# Substitutions in a nanobody designed against Enhancer of rudimentary homolog

The target, Enhancer of rudimentary homolog: MSHTILLVQPTKRPEGRTYADYESVNECMEGVCKMYEEHLKRMNPNSPSITYDISQLFDFIDDLADLSCLVYRVDTQTYQPYNKDWIKEKIYVLLRRQAQQAGK

The starting nanobody: EVQLVESGGGLVQPGRSLTLSCAASGFTFSGATMGWYRQAPGKQRELVAAILRQVTFYIDSVRGRFTISRDNAKNSIYLQMNSLRPEDTALYYCARIDVSDDTDSVTVYWGQGTQVTVSS

This is the structural model for those sequences.
Amino acid sequence: MSHTILLVQPTKRPEGRTYADYESVNECMEGVCKMYEEHLKRMNPNSPSITYDISQLFDFIDDLADLSCLVYRVDTQTYQPYNKDWIKEKIYVLLRRQAQQAGK
Amino acid sequence: EVQLVESGGGLVQPGRSLTLSCAASGFTFSGATMGWYRQAPGKQRELVAAILRQVTFYIDSVRGRFTISRDNAKNSIYLQMNSLRPEDTALYYCARIDVSDDTDSVTVYWGQGTQVTVSS
């Protein structure tokens, strides 16, 4: 739907910068989760799958030197940039946003 | 058509454990956000726990006591409920949670629910 480009800088070293693209914002947010899951697999190679709390993911994101995304907007035909805090909120919404809709 | 079938509810004493199960069909399970909601008498239905891929979220009142898990091969999610308290008494619903990419609007597909009663 909204083509989304994820921009990742794991450490302060710019040579470690990478990107990935996705067909939607939600797929991009799943991609961020997958990035942490791959980190966990490297740290725990004998564990085939590890579930984790969202707070652990958010700590991992906070430890990245930078994380941002560019979201394509059809109405302006441009990419809108969003930062770490926006990304964390979108992931939180994917898991938690019932209370606002129930109140309406 | 989305179908969610809960099981495992019952009457238990405080401090005991139950495992809820939910079998899902009619959608691509492995990419879906799934959750458990509950509704106590006279209260609104509330999220208890959710899982997307392997990331989990819990409300504070159940954190440390409840564990959500998923088995993509069986198209199922589970809720392990330990140290049950009377305030956990509710009808528990399995849910598929769809969040709109652009508006953050939420659509929830519900099961029929399974009753959990925690009482002396």
């Amino acid at each position: 739907m909204s083509h989304t480009i994820l921009l990742v800088q794991p450490t302060k070293r710019p040579e470690g910068r990478t990107y990935a693209d996705y067909e939607s914002v939600n797929e991009c947010m799943e991609g961020v989760c997958k990035m942490y899951e791959e980190h966990l697999k490297r740290m725990n190679p004998n564990s085939p799958s590890i579930t984790y709390d969202i707070s652990q993911l958010f700590d991992f994101i906070d430890d990245l030197a930078d994380l941002s995304c560019l979201v394509y907007r059809v109405d302006t035909q441009t990419y809108q940039p969003y930062n770490k805090d926006w990304i964390k909120e979108k992931i939180y919404v994917l898991l938690r946003r019932q209370a606002q809709q129930a109140g309406k | 058509e989305v179908q969610l079938v809960e099981s495992g509810g019952g009457l238990v004493q405080p401090g005991r454990s139950l495992t809820l199960s939910c079998a899902a069909s009619g959608f691509t399970f492995s990419g879906a956000t799934m959750g458990w909601y509950r509704q106590a008498p006279g209260k609104q239905r509330e999220l208890v726990a959710a899982i997307l891929r392997q990331v989990t979220f819990y409300i504070d009142s159940v954190r440390g006591r409840f564990t959500i898990s998923r088995d993509n091969a069986k198209n199922s999610i589970y809720l392990q409920m330990n140290s049950l308290r009377p305030e956990d008494t509710a009808l528990y619903y399995c849910a598929r949670i769809d969040v709109s990419d652009d508006t953050d609007s939420v659509t929830v597909y519900w099961g029929q629910g399974t009753q959990v009663t925690v009482s002396s």

Residues are numbered sequentially along each chain, not by an antibody scheme. All structures and binding changes were computed predictions, and none was measured in the lab.

In the starting model, the binder's second complementarity-determining region (CDR2) lay along a target loop, forming backbone hydrogen bonds with target Tyr52 and Ile54. Its side chains reached the neighbouring helices, where the target offered hydrophobic Leu94 and Leu95 and charged Glu30, Lys34 and Glu37. CDR3 met target Ser24 to Asn26 and the stretch from Lys90 to Arg97.

Each variant was compared with the parent sequence, meaning the best design up to that point. All substitutions were in the binder.

## Gln54→Arg + Tyr58→His

This pair came out ahead in the prediction and was carried forward. In CDR2, Arg54 kept the glutamine's hydrogen bonds to target Ser49 and Tyr52 and its contact with Glu37, but lay against Ile50 instead of Thr51. Binder residue 58 only grazed target Asp53, before and after. A positive charge near target Glu37 was not clearly the cause, and these small contact changes left the gain unexplained.

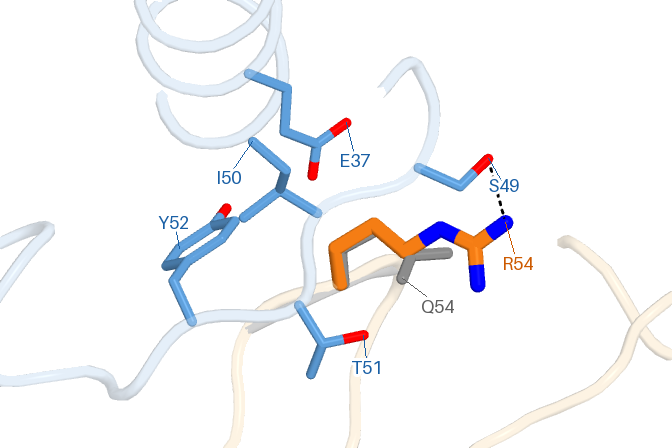
Gln54→Arg, with the old side chain in gray, the new one in orange, and target Glu37, Ser49, Ile50, Thr51 and Tyr52 in blue. Dashes in these pictures mark polar contacts in a single prediction; a bond that most other predictions lack is treated as absent in the text.

## Leu52→Tyr + Ile97→Leu + Ser100→Tyr

Predicted binding was stronger, and all three substitutions joined the parent sequence. In CDR2, binder Tyr52 stayed against target Leu94 and Leu95 while trading Glu30 for Cys33. Binder Arg53 gained a salt bridge to target Glu30, and binder Thr33 a hydrogen bond to the target's Leu94 backbone.

In CDR3, residue 97 still rested on target Arg97 and residue 100 still skimmed target Asn26. The aromatic ring at 52 may have filled the hydrophobic patch better, although its effect was not isolated.

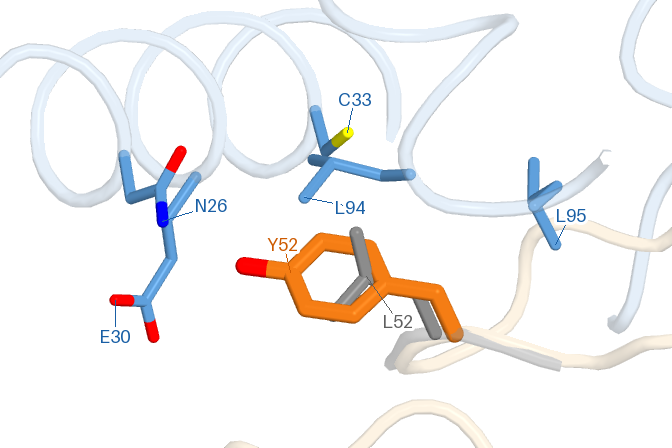
Leu52→Tyr with target Glu30, Cys33, Leu94 and Leu95.

## Val55→Leu + His58→Tyr

The variant ranked far lower and was dropped. Binder Val55 had sat among target Cys33, Tyr52, Ile54 and Leu95. The longer leucine reached target Leu57 but left Cys33, and binder Tyr52 lost contact with target Leu94. Binder position 58 remained peripheral. Extra bulk in a snug hydrophobic site can displace neighbours, which may have happened here.

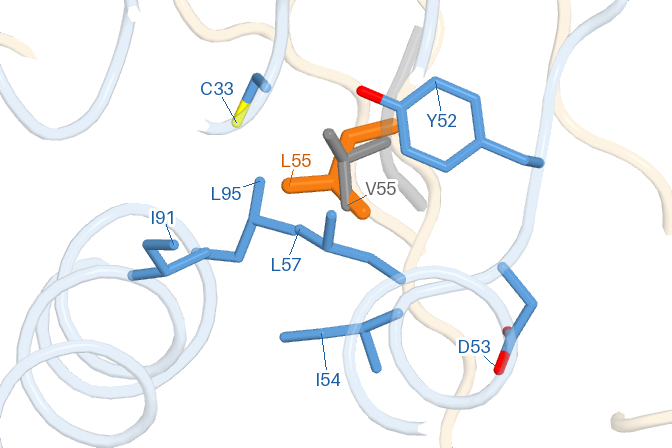
Val55→Leu among target Cys33, Tyr52, Ile54, Leu57 and Leu95.

## Ser30→Glu + Val55→Leu + Val108→Ile

This combination fell far behind the parent sequence. Binder Leu55 again exchanged target Cys33 for Leu57. Binder Tyr52 gained a hydrogen bond to target Glu30 but came away from Cys33 and Leu95, again suggesting disturbed CDR2 packing. Residue 30 in CDR1 had no stable target contact in either form, while Ile108 in CDR3 gave up the valine's contact with target Ala102 and only brushed Gln98.

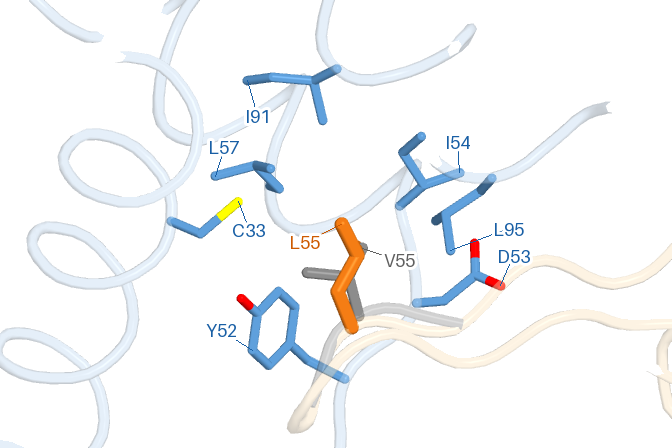
Val55→Leu with target Cys33, Ile54, Leu57, Ile91 and Leu95.

## Thr33→Glu + Arg54→Gln + Val55→Gly

Predicted binding was far weaker, and the nanobody could not be placed reliably, so only the old contacts offered clues. Binder Thr33 had bonded to the target's Leu94 backbone, and binder Arg54 had formed a salt bridge with target Glu37. Glycine at 55 removed a well-packed side chain and would loosen the backbone, while glutamate at 33 put a charge beside a hydrophobic patch. Either was a plausible cause.

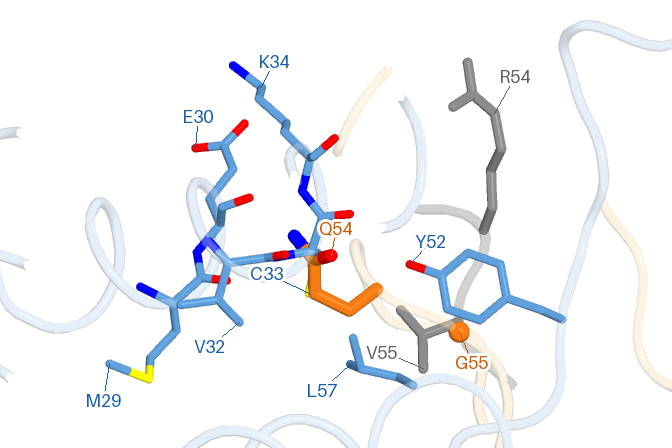
Arg54→Gln + Val55→Gly laid onto the parent sequence's pose, near target Glu30, Cys33, Lys34 and Tyr52.

## Asp102→Ile + Asp104→Gln + Val106→Ser

These CDR3 substitutions ranked far lower, with no dependable model of the complex. Binder Asp102 had hydrogen-bonded to the backbone of target Met1 and Ser2, which an isoleucine side chain cannot do. Binder Val106 had leaned on target Arg97 and Ala102, and serine offered less nonpolar surface. Binder Asp104 had hardly reached target Arg97, though losing its charge might also have mattered.

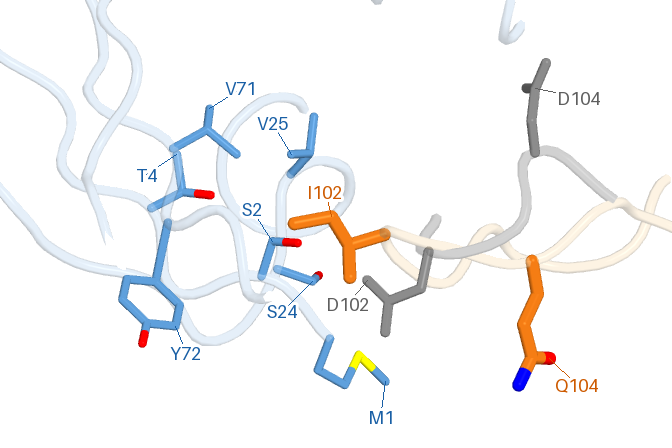
Asp102→Ile + Asp104→Gln laid onto the parent sequence's pose, near target Met1, Ser2, Ser24 and Val25.

## Val55→Leu + Phe57→Leu + Val108→Ile

The prediction was about level, and the parent sequence stayed. Binder Leu55 and Ile108 again lost target Cys33 and Ala102, respectively. In CDR2, binder Leu57 kept the phenylalanine's contacts with target Tyr92 and Leu95 and exchanged Arg96 for Ile54.

The same substitutions at 55 and 108 had fared much worse alongside Ser30→Glu. Since residue 30 lay off the interface, the smaller side chain at 57 may have compensated for them.

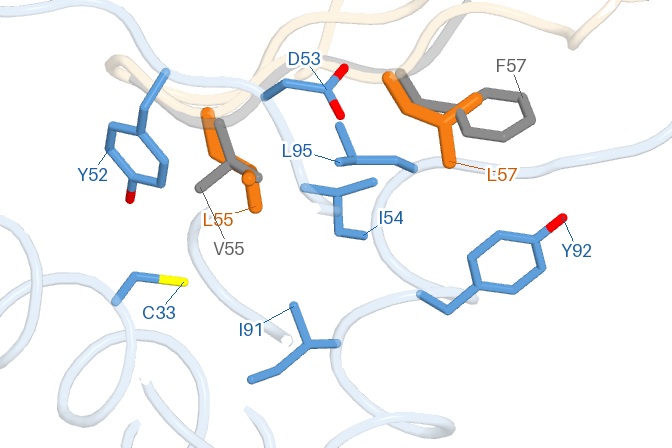
Val55→Leu + Phe57→Leu with target Cys33, Ile54, Tyr92 and Leu95.

## Thr56→Trp + Val99→His + Val106→Ile

This variant came out far behind, and its position on the target was uncertain. Binder Thr56 had paired with the backbone of target Tyr52 and Ile54. In CDR3, Val99 had touched target Leu94 and bonded through its backbone to Asn26, while binder Val106 had met target Arg97 and Ala102. Every replacement was larger, so crowding was possible, as was a poor fit of polar histidine against target Leu94.

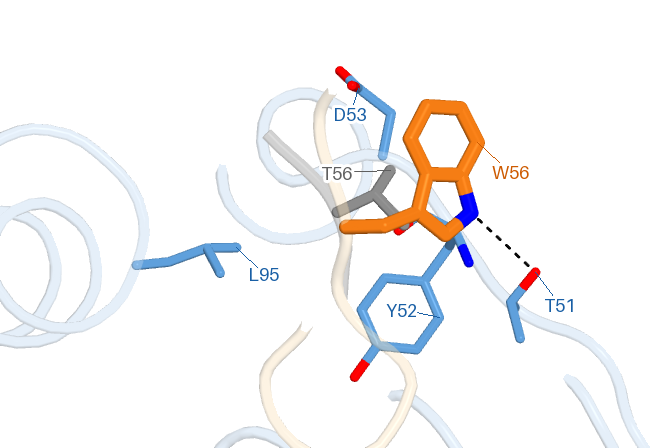
Thr56→Trp beside target Thr51, Tyr52, Asp53 and Leu95.

## Arg54→Glu + Phe57→Leu + Asp101→Leu

The variant ranked higher and became the parent sequence. In CDR3, Asp101 had lain against target Ser24, Val25 and Asn26, bonding to the backbone there. Leucine kept contact with target Val25 and Asn26 and extended to Met29, Lys90, Val93 and Leu94, while binder Asp102 took over contact with target Ser24 and the bond to Val25.

Binder Leu57 added target Ile54 to the phenylalanine's contacts. Binder Glu54 lost the salt bridge to target Glu37 but retained its backbone pairing. Burying more hydrophobic surface probably outweighed that loss, though no substitution could be credited alone.

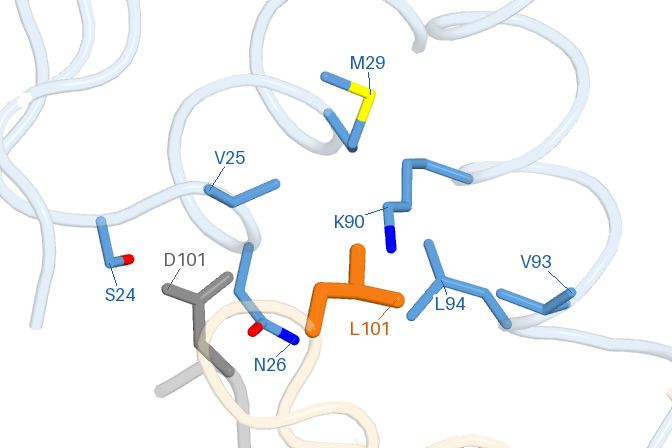
Asp101→Leu among target Val25, Asn26, Met29, Lys90, Val93 and Leu94.

## Glu54→Gly + Leu101→Asp

Predicted binding was weaker than for the new parent sequence. Binder Gly54 kept the backbone bond to target Tyr52 but had no side chain to rest on Glu37, Ile50 or Tyr52. Binder Asp101 bonded to the target backbone again and withdrew from target Met29, Lys90, Val93 and Leu94. Reduced packing at either position could have explained the decline.

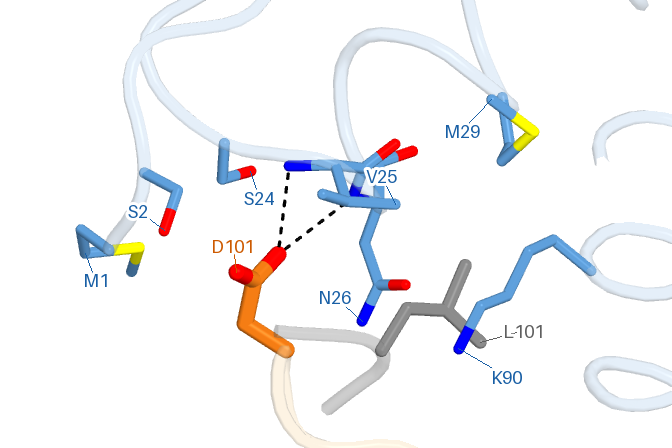
Leu101→Asp near target Ser24, Val25, Asn26, Met29 and Lys90.

## Ile51→Asn + Leu57→Phe + Leu97→Asp

This set ranked lower. Binder Phe57 held target Ile54 and Arg96 but lost Tyr92 and Leu95. Binder Asp97 formed a salt bridge with target Arg97, while framework Tyr37 lost its bond to that residue's backbone. Binder position 51 scarcely met the target in either form, so any effect there may have been on CDR2's shape. The new salt bridge was evidently not enough to offset the other changes.

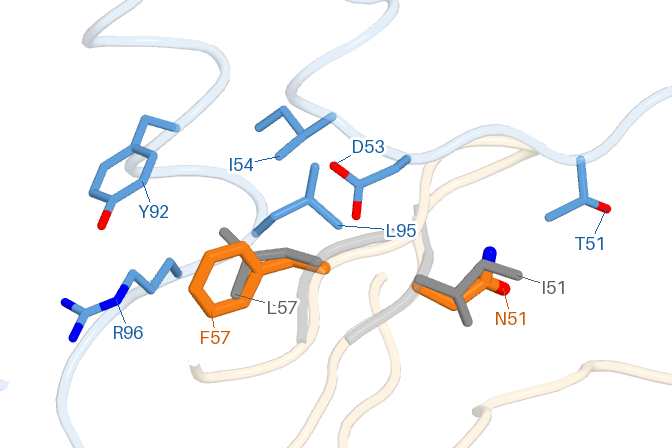
Leu57→Phe + Ile51→Asn with target Ile54, Tyr92, Leu95 and Arg96.

## Glu54→Tyr + Thr56→Asn + Leu101→Asp

The prediction put this variant far behind. Binder Tyr54 made the same contacts as glutamate. Binder Asn56 preserved the backbone pairing but lost threonine's side-chain bond to target Tyr52, and binder Val55 slipped off target Cys33. Binder Asp101 again abandoned the patch around target Met29. Weakening CDR2 and CDR3 together may have accounted for the size of the fall.

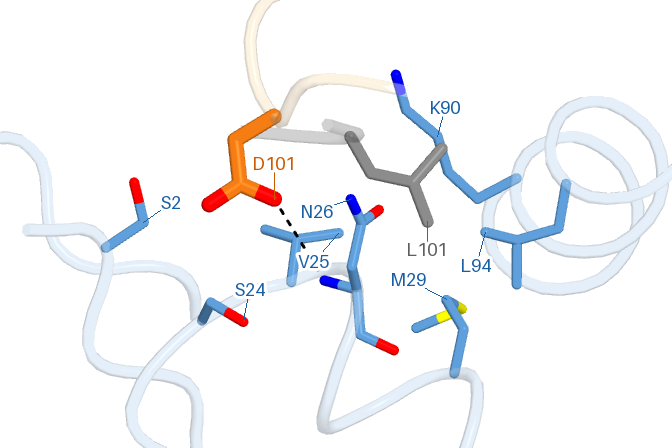
Leu101→Asp with target Ser24, Val25, Asn26, Met29 and Leu94.

## Tyr52→Val + Ile59→Asp + Asp104→Gln

Predicted binding was much weaker, and the nanobody shifted on the target. Binder Val52 reached target Leu95 but not Cys33 or Leu94, and binder Thr33 lost its hydrogen bond. Binder Asp59 turned a glancing contact with target Arg96 into a salt bridge, while binder position 104 stayed marginal. Valine was probably too short to replace the ring, although Asp104→Gln had now appeared in two large losses and could not be cleared.

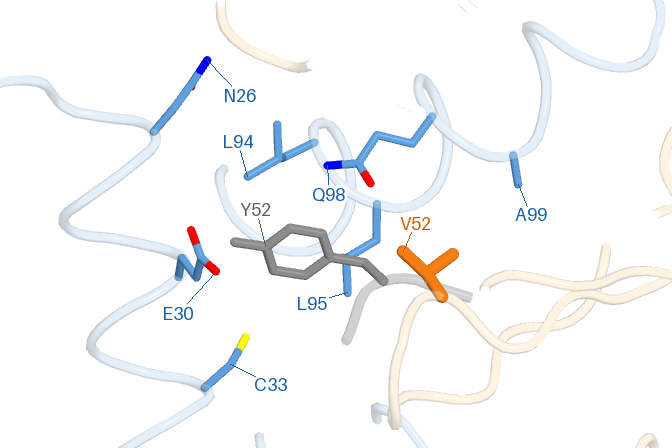
Tyr52→Val facing target Glu30, Cys33, Leu94 and Leu95.

## Thr56→Asn + Val99→Leu + Leu101→Val

This variant ranked far lower and gave no trustworthy binding geometry. Binder Val99 and Leu101 had both touched target Leu94 and bonded through their backbones to Asn26. Swapping them preserved hydrophobicity but moved the bulk, so shape may have mattered here. Thr56→Asn, which removed the hydroxyl that had bonded to target Tyr52, was another candidate.

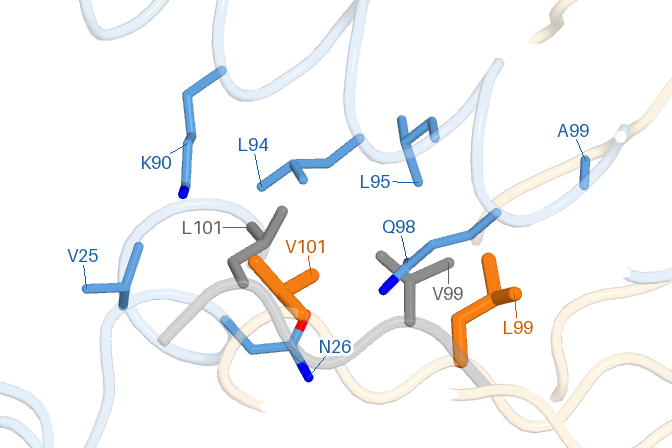
Leu101→Val + Val99→Leu near target Val25, Asn26, Lys90 and Leu94.

## Thr56→Tyr + Val106→Thr

The ranking was essentially unchanged, and neither substitution was kept. Binder Tyr56 maintained the backbone pairing and lay along target Thr51, Tyr52 and Asp53, perhaps making up for threonine's lost side-chain bond. Binder Thr106 left target Ala102 to touch and hydrogen-bond with Arg97. A large side chain at 56 was therefore tolerable, at least in this combination.

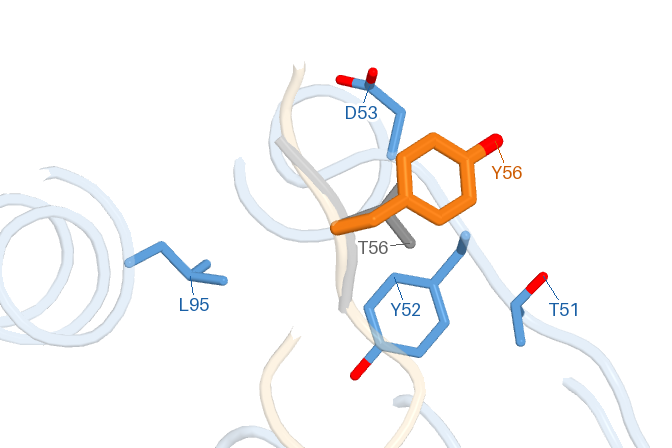
Thr56→Tyr beside target Thr51, Tyr52, Asp53 and Leu95.

## Arg53→Phe + Tyr100→Gln + Leu101→Asp

These substitutions came out far behind in the prediction. Binder Arg53 had formed salt bridges with target Glu30 and Glu37, despite the like charge of nearby Lys34, whereas phenylalanine merely rested on Glu30. Binder Gln100 lost a faint contact with target Asn26, and binder Asp101 again gave up the leucine's hydrophobic reach. The loss of both charge pairing and packing was the likely explanation.

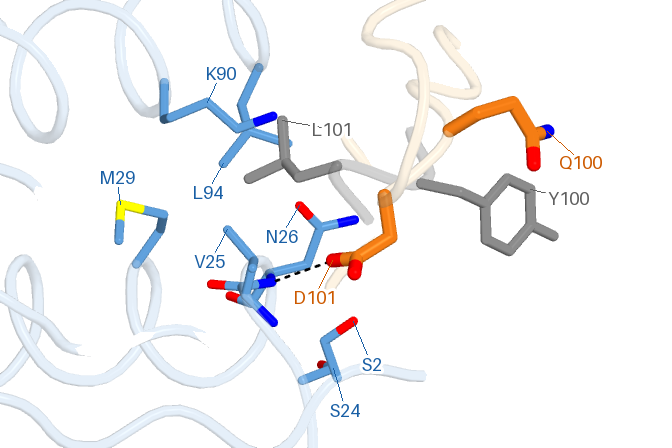
Leu101→Asp + Tyr100→Gln with target Ser24, Val25, Asn26, Met29 and Leu94.

## The final design

The best design was the variant made by Arg54→Glu + Phe57→Leu + Asp101→Leu: EVQLVESGGGLVQPGRSLTLSCAASGFTFSGATMGWYRQAPGKQRELVAAIYREVTLHIDSVRGRFTISRDNAKNSIYLQMNSLRPEDTALYYCARLDVYLDTDSVTVYWGQGTQVTVSS

It ranked far higher than the starting nanobody, and its interface was predicted with confidence. Relative to the start, it carried Leu52→Tyr + Gln54→Glu + Phe57→Leu + Tyr58→His + Ile97→Leu + Ser100→Tyr + Asp101→Leu.

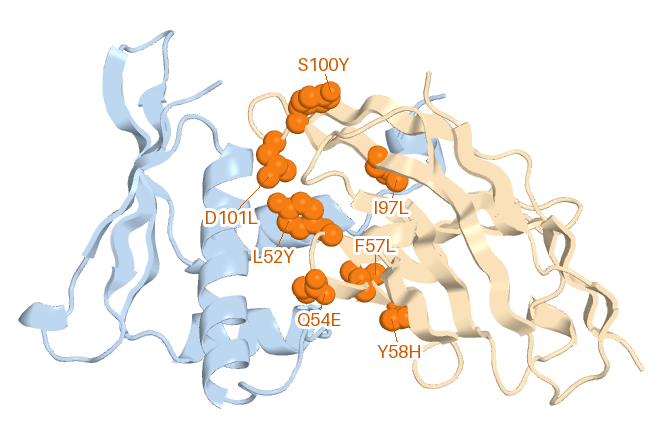
The whole final complex, with the target in pale blue, the binder in pale orange and side chains that differ from the start as orange spheres.

## What this target wants from a binder

In CDR2, the predictions favored backbone pairing from binder positions 54 and 56 to the target loop, surrounded by well-fitted hydrophobic side chains. Tyrosine at 52, valine at 55 and leucine at 57 together covered target Cys33, Ile54, Tyr92, Leu94 and Leu95. Arginine at binder position 53 matched target Glu30 and Glu37, whereas binder position 54 accepted either charge.

In CDR3, they favored valine at 99 against target Leu94, leucine at 101 in the patch around target Met29 and Val93, and a hydrogen-bond acceptor such as aspartate at 102 for the backbone of target Ser2 and Val25.

The predictions disfavored combinations that shrank binder residue 52 or 101, put glycine at 54 or 55, enlarged 99, placed asparagine at 56, or removed the charges at 53, 102 or 104. Leucine at 55 was tolerated only alongside leucine at 57, and new salt bridges did not rescue variants that lost hydrophobic packing. Because substitutions always came in groups, each preference at a single position remains an inference.